Target, the nitrous oxide reductase accessory protein NosL from Nitrospirales: MKIRFPGSVLLLSFLVFACTEERPYKPLPAELTRDHACSVCGMIIVDFPGAKGQIHYKNGKIDRFCSTLDLFVFYNQPDRPANIAAIFVNDMGKADPNHLHTYWTDAQKAFYVYGGDVMGPMGEALVPFSEKEAAGRYIKEHGGRIVSFGEVTMEMLRPDVHDH

Starting minibinder: SEFRKEMKQLRMEVAREVKENPDNKDALKEIAEKVKERAKELIEKYPDPYHVIYVLIVEQNIVSYIVWLIERNEEKKKQ

A model of the two together, with the target as the first chain:
């Protein structure tokens, strides 16, 4: 007759405190490809220049945007989704001709230059920067003023009629 | 909502037509004119400020994309 009773008690030290890894609610920015269409206008996002946007949801869904204008009009909808995990925009302080869409920053902390004299194909009325100093250098060259994410209104998004 | 369904229909239809006619200047111009006309109809149907601004942004972005595509295609012909 085997006496094996002591070994079964030690199995209770087997780890049930293996915490499920608590998933961080701060996903990383996703790469944009030609397979990605804008969730607002439907055009291929990477086909032309300008600051891009992306919204990450807690369920792993991503909405992607051709411009900051598209991002803000989506974000300001009356029935905005409640499960947003992160929002990113391109950091235009780090953009260059070979890396237009590579650098991302937290859209909710970015500095946006509103009302500058540079107009892109998408009407670049809101140019995002991760650093206030970079936004300031942009303003010195192009005009405009800094607004925060929370200061952006629907009326600021209205297209200028001469931008046809 | 009904507005969202109509906007999704518009962007899906435009995206399909542009994809089918990527180098056809006359077709691309026709798509842009249809978008402008559809935008007028949508603004009449949904005249509150939120919907008007939304539709104007969509129209501007689609038309600007089409113009940019035509200009890029013309630049390719010069090379």
């Amino acid at each position: 007759m085997k006496i094996r009773f002591p070994g079964s008690v030690l199995l209770l030290s087997f780890l049930v405190f293996a915490c499920t890894e608590e998933r961080p609610y701060k996903p990383l920015p996703a790469e944009l490809t030609r397979d990605h269409a804008c969730s607002v206008c439907g055009m291929i996002i990477v086909d032309f220049p300008g600051a891009k946007g992306q919204i990450h949801y807690k369920n792993g869904k991503i909405d992607r945007f051709c411009s900051t204008l598209d991002l803000f009009v989506f974000y300001n909808q009356p029935d905005r989704p409640a499960n947003i995990a992160a929002i990113f925009v391109n950091d235009m302080g780090k953009a260059d001709p070979n890396h237009l869409h590579t650098y991302w920053t937290d859209a909710q902390k970015a500095f946006y230059v509103y009302g500058g004299d540079v107009m892109g194909p998408m009407g670049e009325a809101l140019v995002p920067f991760s650093e206030k100093e970079a936004a300031g250098r942009y303003i010195k060259e192009h005009g405009g003023r800094i607004v925060s994410f929370g200061e952006v209104t629907m009326e600021m998004l209205r297209p200028d009629v001469h931008d046809h | 909502s009904e507005f969202r369904k109509e906007m999704k229909q518009l962007r899906m239809e435009v995206a399909r037509e542009v994809k089918e006619n990527p180098d056809n200047k006359d077709a691309l111009k026709e798509i842009a004119e249809k978008v402008k006309e559809r935008a007028k109809e949508l603004i009449e149907k949904y005249p509150d400020p939120y919907h008007v601004i939304y539709v104007l942004i969509v129209e501007q972005n689609i038309v600007s994309y089409i113009v940019w595509l035509i200009e890029r295609n013309e630049e390719k012909k010069k090379q």

All structures, and all effects of swaps on binding, were computed rather than measured.

## Candidate 1: R11Q, N61D, S64Y

With R11Q, N61D and S64Y, the modelled interface improved, making this candidate the incumbent. On binder helix 1, Q11 added a hydrogen bond to the backbone of target G42. On helix 3, Y64 traded serine's hydrogen bond to target P121 for broader packing across F48, P49 and P121. D61 reached target F48 but replaced a hydrogen bond to D70 with a close like-charge pairing. The added packing may have outweighed that repulsion, although no swap was isolated.

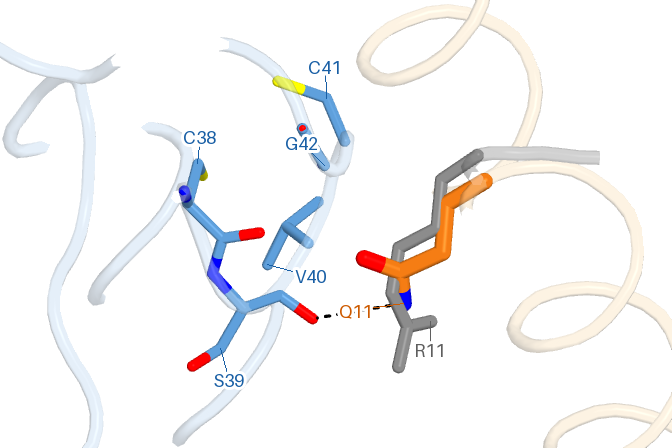
R11Q beside target C38 to G42, with the old side chain gray, the new one orange and the target blue. Only one of the repeated predictions is pictured each time, with dashes for its possible hydrogen bonds; the text follows the consensus of the predictions, so the two can differ.

## Candidate 2: A15Y, Y50L, R72H

The A15Y, Y50L and R72H candidate came out behind in the prediction and was dropped. Binder Y50, on helix 3, had touched target N76, Q77, P78 and M154 and hydrogen-bonded to the V73 backbone. Leucine packed only against P78, with a backbone hydrogen bond to Q77. Since Y15 gained packing on target M43 and H72 removed a like charge near target R34, position 50 was the likeliest cause.

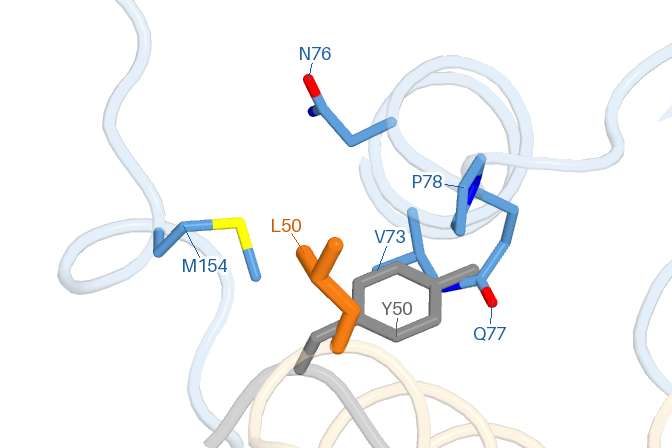
Y50L with target V73, N76, Q77, P78 and M154.

## Candidate 3: Y50S, I53W, Y65V

Y50S, I53W and Y65V together lowered predicted affinity. S50 only grazed target P78, and W53 kept target R158 but lost M154 and L157. V65 gave up the hydrogen bond to target D47. The binder shifted, and its Q11 left target C41 and G42. Any of these losses could have contributed, and the incumbent stayed.

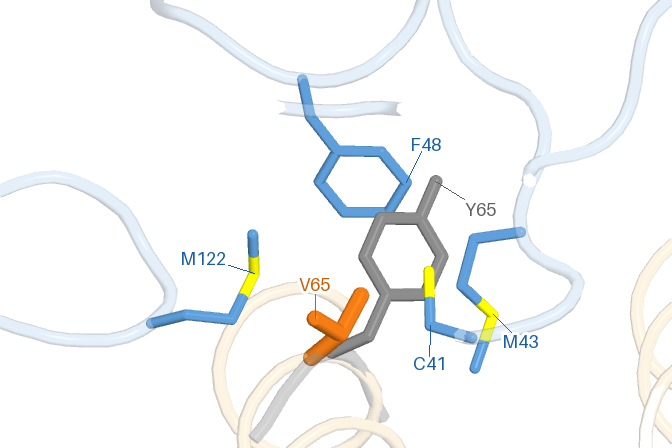
Y65V with target C41, M43, F48 and M122, the old binder superimposed on the new pose.

## Candidate 4: V58A

V58A left predicted affinity about the same and was not kept. Alanine on helix 3 still touched target V40, suggesting that valine's extra bulk added little.

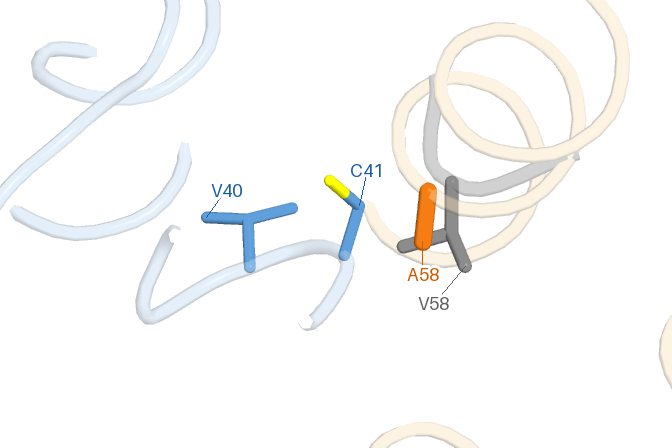
V58A beside target V40 and C41.

## Candidate 5: D61S, Y64P, Y65F

After D61S, Y64P and Y65F, the modelled interface deteriorated sharply. S61 hydrogen-bonded to target D70, but P64 lost target F48 and P49, and F65 lacked the hydroxyl that had bonded to target D47. Proline also tends to disrupt helices, which may have compounded these losses. All three were discarded.

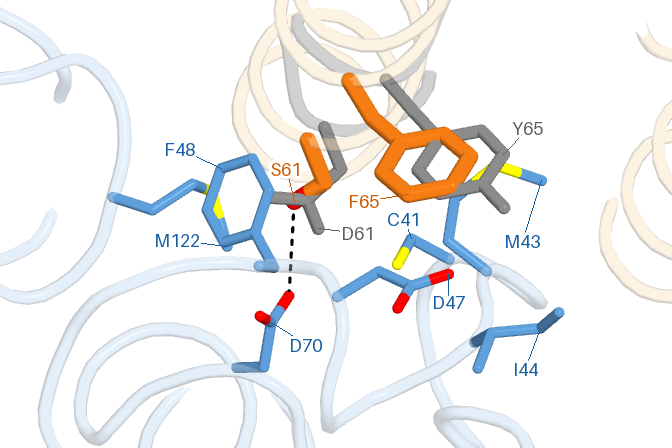
Y65F and D61S near target M43, D47, F48, D70 and M122.

## Candidate 6: I57L

I57L came out level in the prediction, so isoleucine stayed. Leucine on helix 3 kept target V73 and P159 and added L69. This hydrophobic patch apparently accepted either shape.

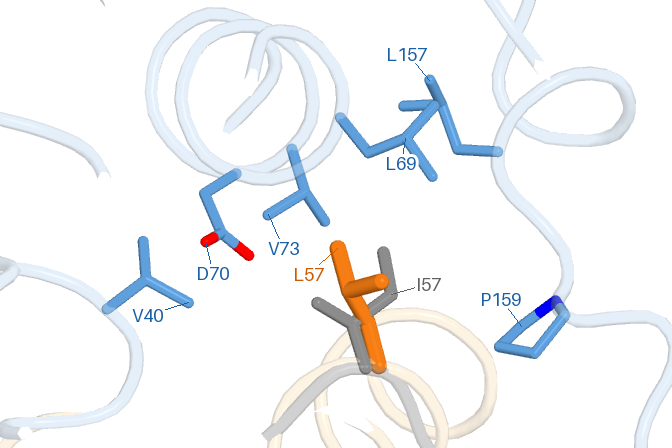
I57L among target L69, V73, L157 and P159.

## Candidate 7: Q11G, Y54F, Y65M

With Q11G, Y54F and Y65M, predicted affinity was far lower, and the incumbent stood. Glycine removed the packing against target C41 and G42, leaving a backbone hydrogen bond to C41. M65 lost target I44 and D47, and the binder changed position. F54 kept target V40 and V73, making the other two swaps more plausible causes.

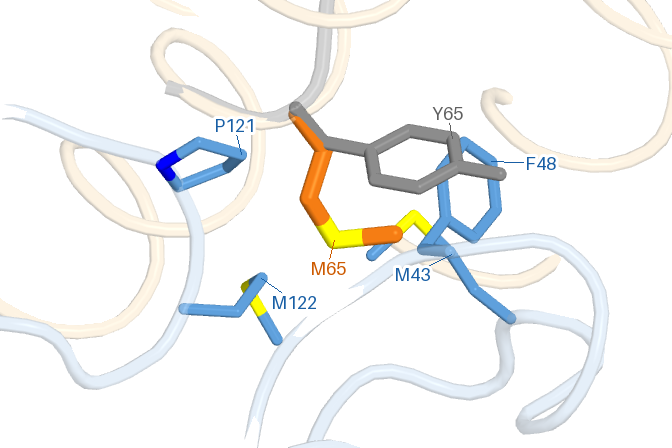
Y65M with target M43, F48, P121 and M122, the old binder superimposed on the new pose.

## Candidate 8: R4Q, I62L, Y64S

R4Q, I62L and Y64S came out far behind in the prediction and were dropped. On helix 1, Q4 lost arginine's hydrogen bond to target Q77, while L62 on helix 3 still met target M43. S64 regained its bond to the target P121 backbone but surrendered F48 and P49. This fitted a role for the Y64 ring without isolating it.

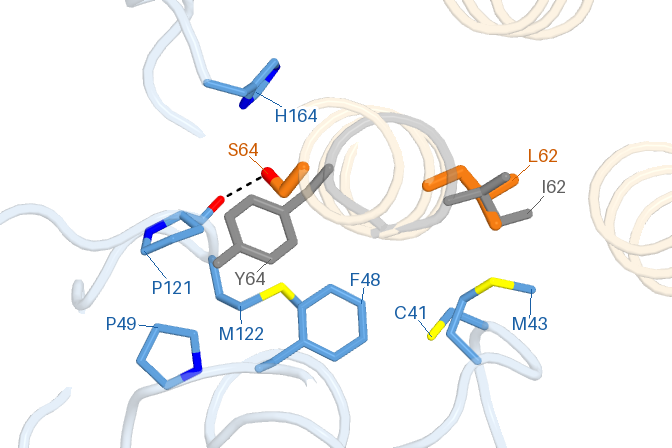
Y64S and I62L near target M43, F48, P49 and P121.

## Candidate 9: D61H

D61H alone made predicted affinity much lower, so aspartate stayed. Histidine removed the like-charge pairing with target D70, hydrogen-bonded to it and reached L69. Elsewhere, binder Q11 and Y50 lost their hydrogen bonds to the target backbone, and binder Y65 lost target I44. The larger ring may have disturbed the overall fit despite its local gains.

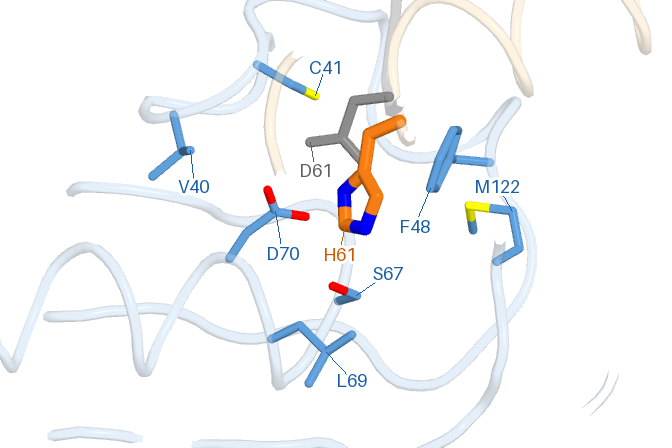
D61H among target C41, F48, L69, D70 and M122.

## Candidate 10: V58E

With V58E, the modelled interface neither improved nor deteriorated appreciably, and valine was retained. Glutamate touched target V40 and C41, while hydrogen bonds elsewhere rearranged. Position 58 thus appeared tolerant of charge as well as reduced size.

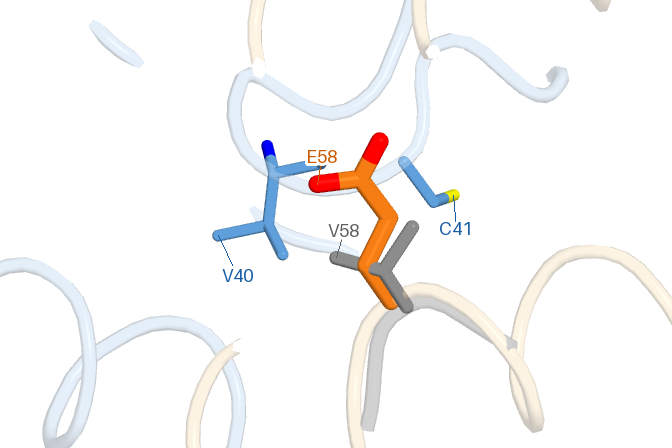
V58E beside target V40 and C41.

## Candidate 11: I53N

I53N lowered predicted affinity and was discarded. Isoleucine on helix 3 had rested against target M154, L157 and R158, whereas asparagine offered only a hydrogen bond to the M154 backbone. That polar contact probably could not repay the lost nonpolar packing.

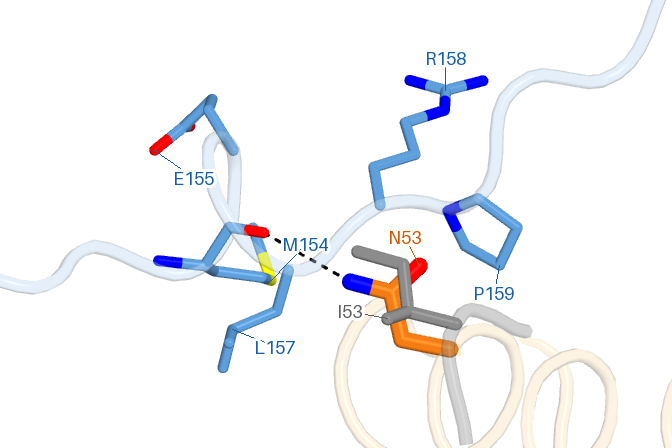
I53N near target M154, L157 and R158.

## Candidate 12: Y50I

Y50I came out ahead in the prediction and became the incumbent. Isoleucine lost tyrosine's contacts with target V73 and N76 but kept Q77, P78 and M154, and its backbone hydrogen-bonded to Q77. Binder S1 gained a hydrogen bond to target D79, and binder Y54 reached target Q77. A compact side chain that still touched M154, as leucine and serine had not, may have seated this end better.

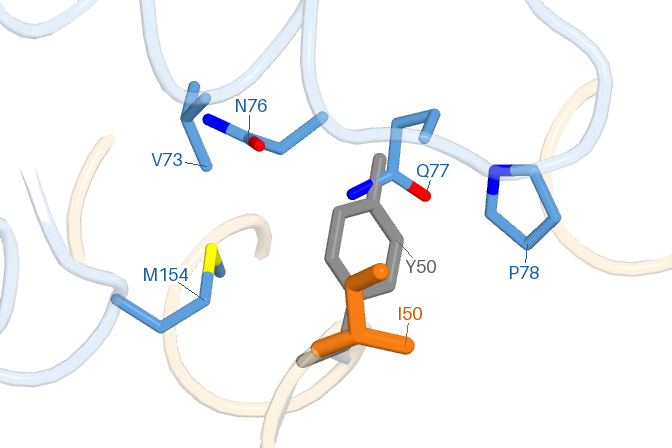
Y50I with target V73, N76, Q77, P78 and M154.

## Candidate 13: I62W

I62W caused the modelled interface to deteriorate greatly and was not adopted. Tryptophan kept target M43 and hydrogen-bonded to the C41 backbone. However, binder Y65 lost target I44 and its hydrogen bond to D47, and binder W68 lost D47 too. The bulky indole may have levered these neighbours away.

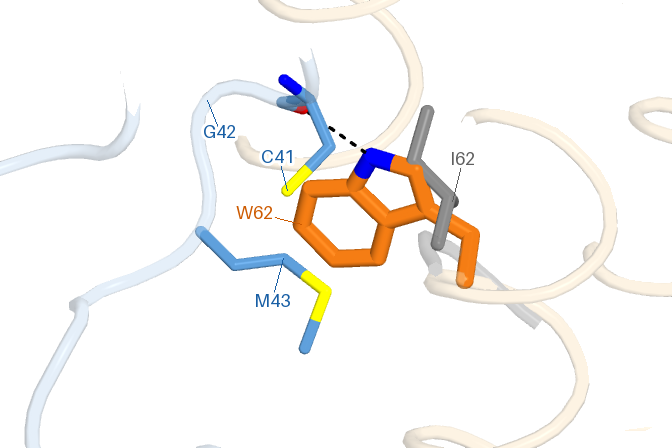
I62W beside target C41, G42 and M43.

## Candidate 14: R4E, L56E, Q60K

For R4E, L56E and Q60K, predicted affinity was lower, and the incumbent held. On helix 3, E56 formed a salt bridge with target R158, and K60 still touched target P159. E4, however, replaced arginine's packing and hydrogen bond at target D79 with a like charge, and binder S1 lost its backbone bond there. Repulsion plausibly outweighed the salt bridge.

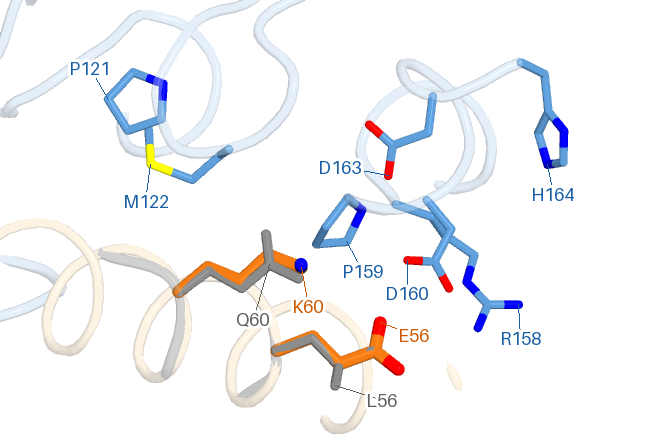
Q60K and L56E near target M122, R158, P159 and D160.

## Candidate 15: V67E

V67E left predicted affinity essentially unchanged and was not kept. Neither residue at this helix 3 position made lasting contact with the target.

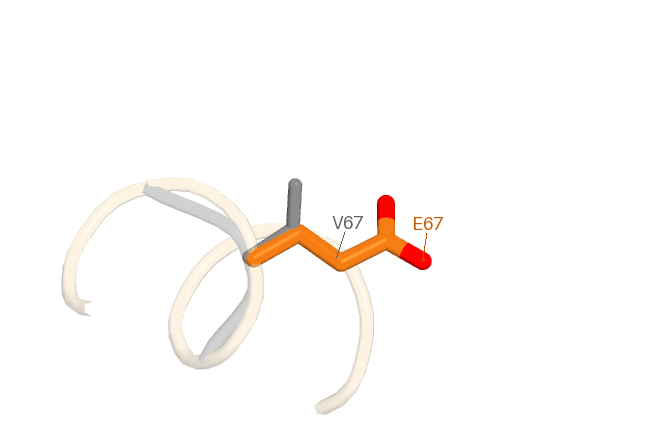
V67E, with no target residue near enough to draw.

## Candidate 16: I57V

I57V finished about even with the incumbent in the prediction and did not replace it. Valine kept target V73, M122 and P159 and added L69, again suggesting latitude among aliphatic side chains.

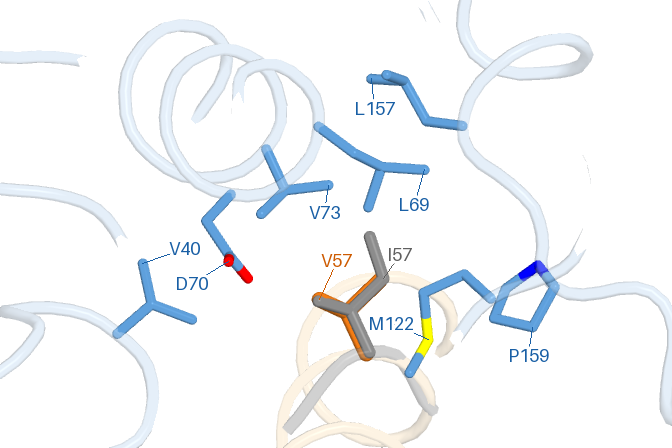
I57V among target L69, V73, M122 and P159.

## Final design

Candidate 12, carrying R11Q, Y50I, N61D and S64Y, was the best overall, with a confidently modelled interface and predicted affinity far higher than at the start.

Final sequence: SEFRKEMKQLQMEVAREVKENPDNKDALKEIAEKVKERAKELIEKYPDPIHVIYVLIVEQDIVYYIVWLIERNEEKKKQ

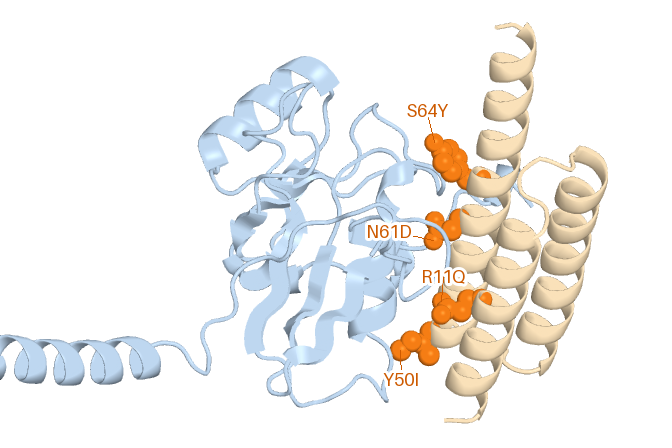
The final complex, with the target pale blue, the binder pale orange and side chains changed from the start as orange spheres.

## What the predictions favored

The predictions favored an interface carried mainly by binder helix 3. At one end, I50 and I53 supplied branched hydrophobic side chains for target P78, M154 and L157. At the other, tyrosines were preferred, with Y64 covering target F48, P49 and P121, and Y65 hydrogen-bonding to target D47. Helix 1 contributed Q11 at target G42 and R4 at target D79. The evidence for these last four positions came only from combined swaps.

Between the ends, binder position 57 accepted each aliphatic residue tried, and 58 tolerated alanine or glutamate. The predictions argued against bulky rings in place of binder D61 or I62, even with added hydrogen bonds, and against a small polar residue at 53. Less certainly, they disfavored proline at 64 and an acid at position 4, facing target D79.